Target, the bacterial copper chaperone PCu(A)C: MKTGLLIPAIAMLAACQQPATLSVDKAWVRLSPVADAPASAYFTLKGGAKDETLTRVEAPEAARAEMHERVSKAGIESMADLKLVALRAGDQVVFAPGGKHVMLFGLQPSAQPGKTTPLVFTFASGQKITVSAKVVPPGGTAPSD

Starting minibinder, 72 residues: DKKEREVMEEFDELVAMIILSLFDLMKKIIRFLMKRAKENGEPVRKLKKLLRRVEDIQDIFIYALFERARRR

The site combined strands bearing the target's R30, E66, H68, R70, M79, D81, H101, M103 and F105 with loops around P33 and G139. The binder met it mainly through its second helix. Every structure and binding outcome here was computed, not measured.

Trial 1 changed K to N at position 49, R to E at 52 and E to K at 67. The predicted association was on par with the parent sequence. E52 turned a like-charge approach to the target's R30 into a salt bridge, but gave up backbone hydrogen bonds to G139 and G140, perhaps an even trade.

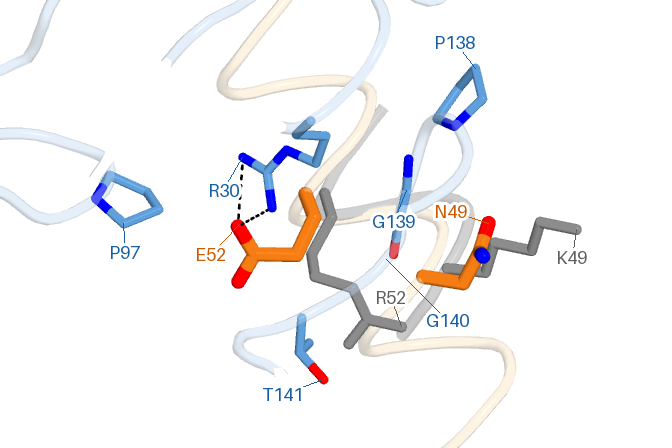
R to E at 52 and K to N at 49 near target R30 and G139, with old side chains gray, new ones orange and target residues blue. Throughout, dashed lines are the polar contacts of just the one model drawn; some don't hold up in repeat predictions, and the text doesn't count them.

Trial 2 changed L to I at position 20, D to K at 56 and I to Q at 60. The variant was predicted to bind far less strongly, and could not be placed reliably. Putting lysine where D56 had paired with the target's R30 plausibly hurt, as did a polar group where I60 had met V34 and A37.

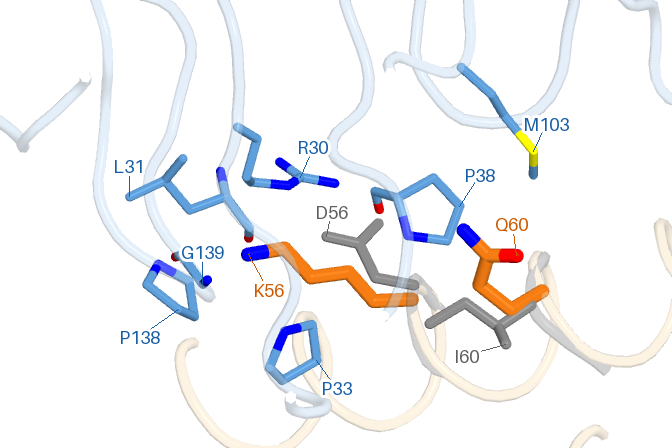
D to K at 56 and I to Q at 60, laid onto the parent's pose near target R30 and P33.

Trial 3 changed L to I at position 20, K to E at 49 and I to V at 57. These mutations were predicted to leave binding about unchanged. V57 still rested against the target's P33, while E49 only grazed G139, suggesting some latitude at both positions.

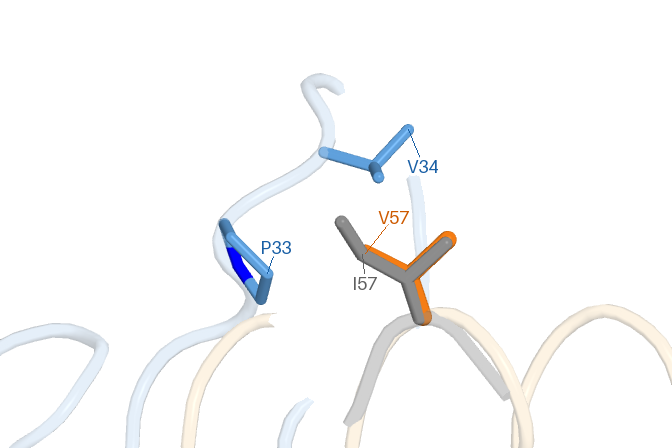
I to V at 57 beside target P33 and V34.

Trial 4 changed D to W at position 56, D to Y at 59 and F to M at 66. Association was strongly disfavored in the prediction, with no dependable pose. Aromatic rings replaced the aspartates that had formed salt bridges with the target's R30 and R70, a likely cost on this basic patch.

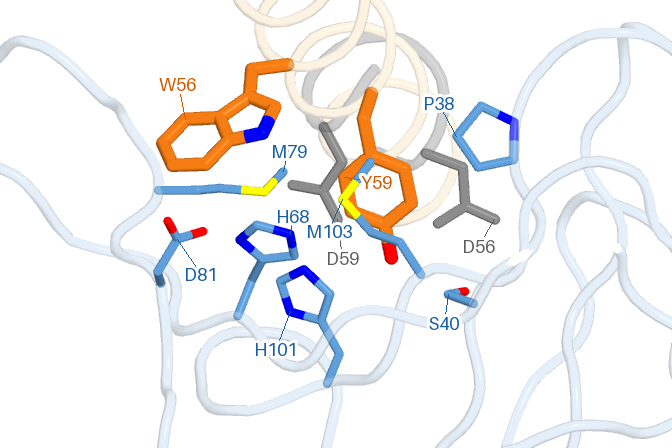
D to Y at 59 and D to W at 56, with target H68, M79 and H101.

Trial 5 changed D to R at position 56, Y to F at 63 and E to D at 67. The variant was expected to bind much more weakly, and its placement was uncertain. Arginine could not reproduce D56's pairing with the target's R30, though the loss of the binder's Y63 hydroxyl may also have mattered.

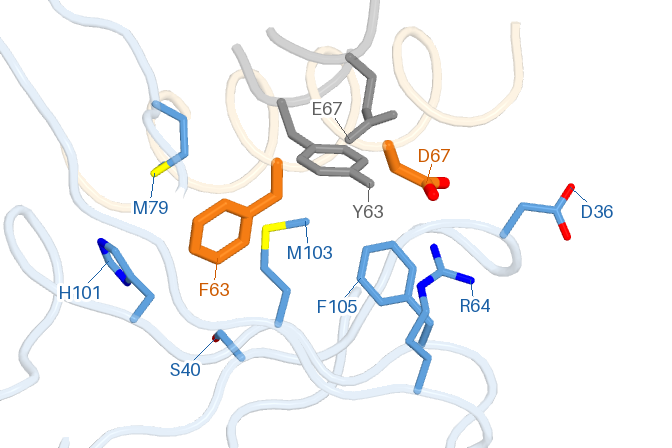
Y to F at 63 and E to D at 67, with target R64, M103 and F105.

Trial 6 changed S to F at position 21, I to V at 60 and R to A at 71. The result was predicted to be a far poorer binder. Positions 21 and 71 made no lasting target contact, and V60 still touched the target's V34 and A37. The binder's K49 lost G139 and its R52 left R30, but the contacts did not clearly explain so large a drop.

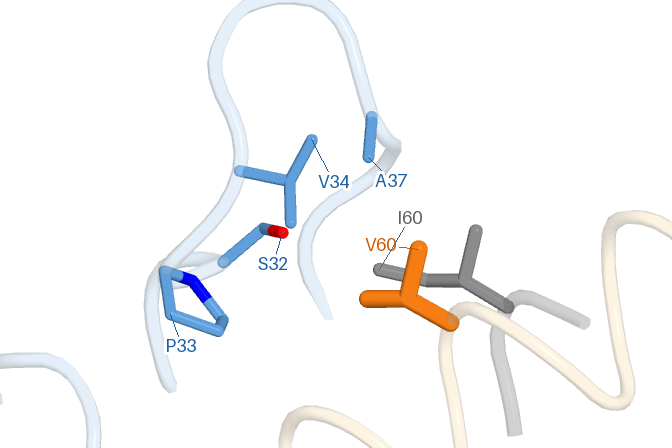
I to V at 60 beside target V34 and A37.

Trial 7 changed D to E at position 56, I to V at 57 and I to T at 62. Predicted association fell far below that of the parent sequence, without a trustworthy pose. V57 had been tolerated before, so suspicion fell on the longer acid opposite the target's R30 and the small, polar threonine where I62 had covered R70 and E77 to M79.

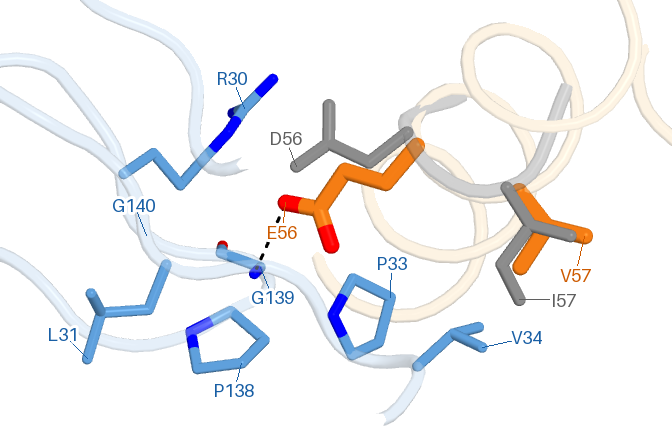
D to E at 56 and I to V at 57 near target R30 and P33.

Trial 8 changed R to L at position 52, I to V at 60 and F to H at 66. The variant's computed binding was far weaker. L52 touched only the target's G139, losing arginine's backbone hydrogen bonds, while H66 traded packing for hydrogen bonds to the M79 backbone and D81. V60 kept its partners but again accompanied a large loss.

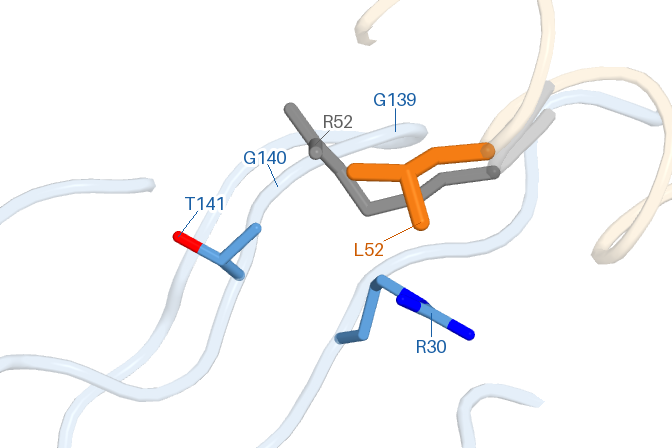
R to L at 52 near target R30, G139 and T141.

Trial 9 changed R to F at position 53, I to V at 57 and Y to G at 63. The mutations were predicted to leave a much poorer binder, with no settled position on the target. Glycine removed the ring that had lain against the target's H68, M79, M103 and F105, and may also have loosened the helix.

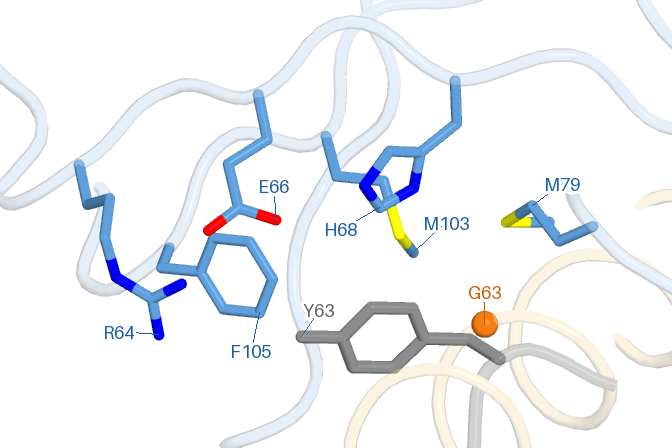
Y to G at 63 opposite target H68, M79, M103 and F105.

Trial 10 changed L to A at position 20, D to P at 56 and I to V at 60. Modelled association was heavily disfavored. P56 touched the target's R30 and P33 but could form no salt bridge, and proline tends to distort a helix. V60, still against V34 and A37, remained a suspect too.

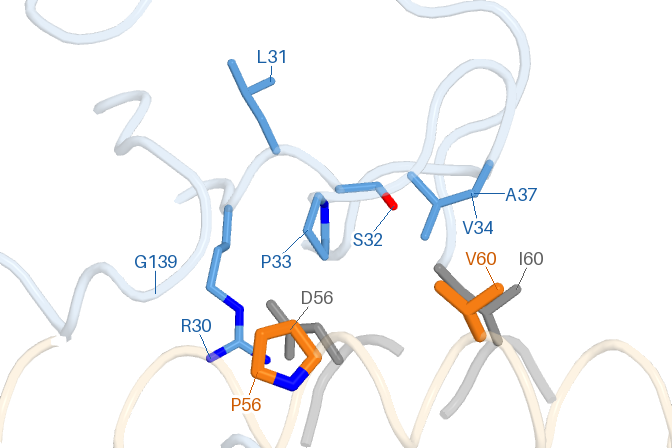
D to P at 56 and I to V at 60 near target R30, P33 and V34.

Trial 11 changed K to H at position 49, D to N at 59 and I to T at 62. The variant was predicted to bind less strongly. H49 hydrogen-bonded to the target's G139 backbone, and N59 exchanged the R70 salt bridge for hydrogen bonds to R70 and H101. T62 kept S78 and M79 but lost R70 and E77, suggesting that it covered too little surface.

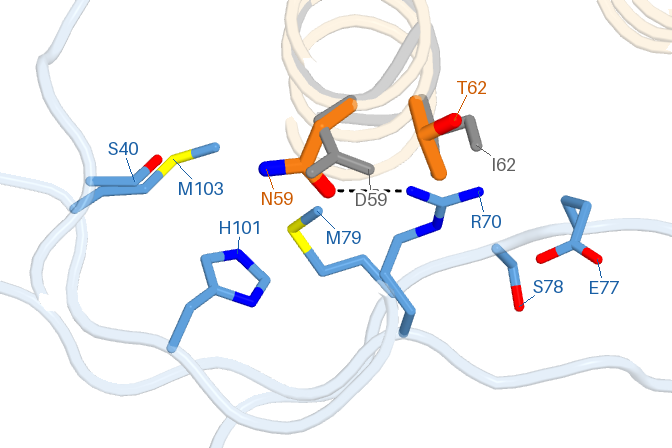
I to T at 62 and D to N at 59, with target R70, M79 and H101.

Trial 12 changed R to Y at position 52, I to D at 57 and Y to L at 63. The predicted binder was far poorer and could not be positioned with confidence. A charge replaced the nonpolar contact with the target's P33, while the arginine at the G139 loop and the ring over M103 and F105 were both gone. Any of these could have contributed.

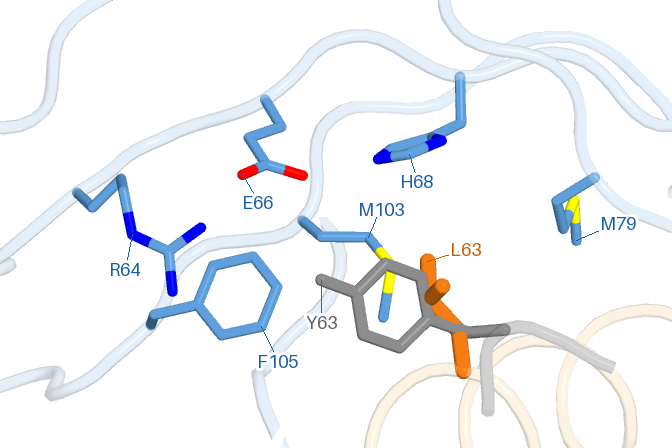
Y to L at 63 opposite target H68, M103 and F105.

Trial 13 changed E to F at position 4, R to M at 53 and I to L at 62. Predicted association was favored over the parent sequence, and this variant became the new parent. M53 reached the target's P138 as well as P33, L62 kept isoleucine's partners, and F4 stayed clear of the target. The binder's E55 and Q58 gained hydrogen bonds with the target's R70, and Y63 with R64. Methionine may have suited the two prolines, but no mutation was tested alone.

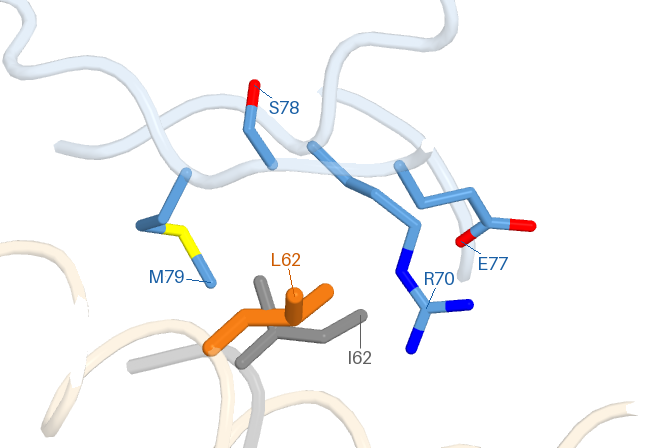
I to L at 62 against target R70, E77, S78 and M79.

Trial 14 changed D to F at position 56, Q to E at 58 and Y to L at 63. The variant was expected to bind less strongly than the new parent sequence. F56 spread over the target's R30, S32, P33, A39 and S40 but forfeited the salt bridge, and L63 lost H68 and R64. A new salt bridge from E58 to the target's R70 apparently did not compensate.

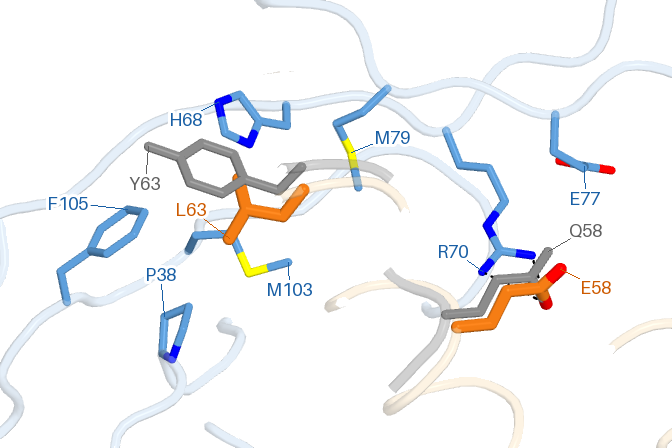
Y to L at 63 and Q to E at 58, with target R70, M103 and F105.

Trial 15 changed K to A at position 49, M to K at 53 and D to N at 59. Binding was predicted to stay about the same. A49 still touched the target's G139 and K53 lay along P33, P138 and G139, so methionine did not appear essential. N59 again replaced its salt bridge with hydrogen bonds to the target's R70 and H101.

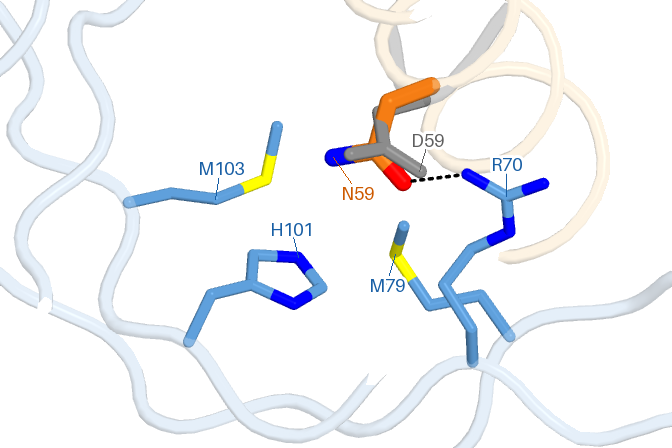
D to N at 59 near target R70 and H101.

Trial 16 changed K to L at position 27, R to Y at 52 and E to H at 67. Association was disfavored in the model. L27 shed a like-charge approach to the target's R70 but also a salt bridge with E77, and Y52 lost the hydrogen bond to the G139 backbone. Removing the acid near the target's E66 seemingly did not offset these losses.

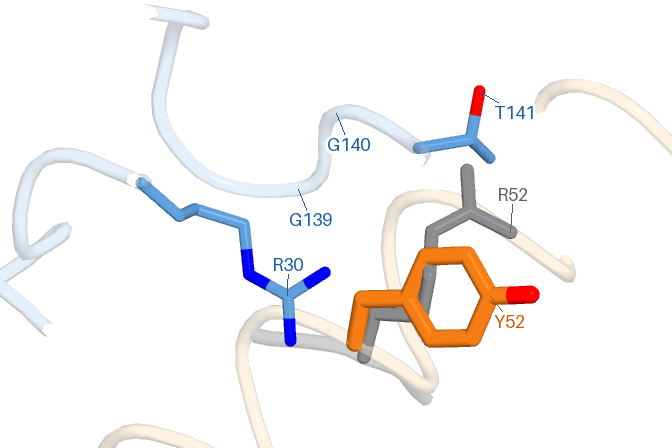
R to Y at 52 near target R30, G139 and T141.

Trial 17 changed E to D at position 55, D to N at 59 and F to K at 66. The variant was predicted to bind more strongly and was carried forward. D55 kept a salt bridge with the target's R70, leaving that charge paired while N59 hydrogen-bonded to H101. K66 lay along H68, M79 and A80 and formed a salt bridge with D81. Lysine plausibly supplied both packing and a matching charge, though its share was not isolated.

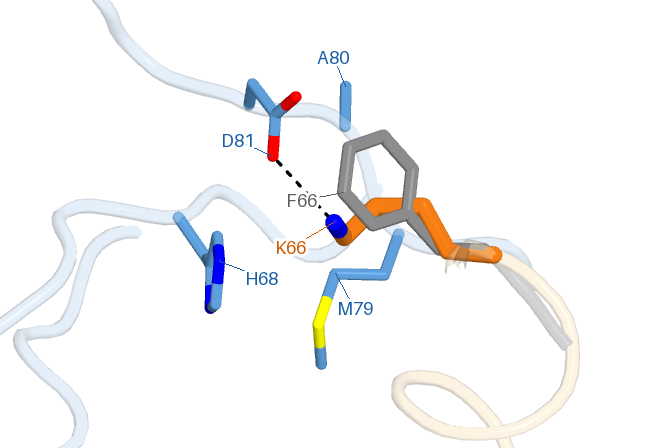
F to K at 66 beside target H68, M79, A80 and D81.

The best design combined the mutations of trials 13 and 17, and was predicted to bind better than the start, with a confidently modelled interface: DKKFREVMEEFDELVAMIILSLFDLMKKIIRFLMKRAKENGEPVRKLKKLLRMVDDIQNIFLYALKERARRR

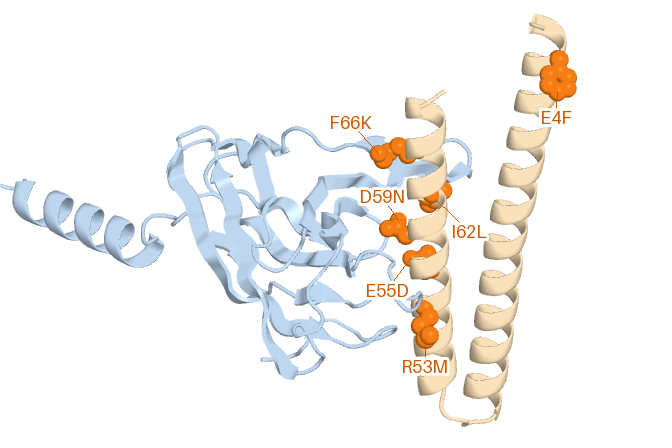
The final complex, with the target pale blue, the binder pale orange and side chains that differ from the start as orange spheres.

For this target, the predictions favored a helix with nonpolar contacts framed by matched charges. They favored aspartate at binder position 56 for the target's R30, isoleucine at 60 for V34 and A37, and tyrosine at 63 for H68, M79, M103 and F105. Every variant that replaced one of these lost ground, although always alongside other mutations. The best design also had an acid at 55 for the target's R70, asparagine at 59 for H101, leucine at 62 beside M79 and lysine at 66 for D81.

Against the target's loops, the predictions accepted methionine or lysine at 53, isoleucine or valine at 57, arginine or glutamate at 52, and varied residues at 49. They argued against even conservative changes at 56, 60 and 63, and more tentatively against threonine at 62, aspartate at 57 and leucine or tyrosine at 52.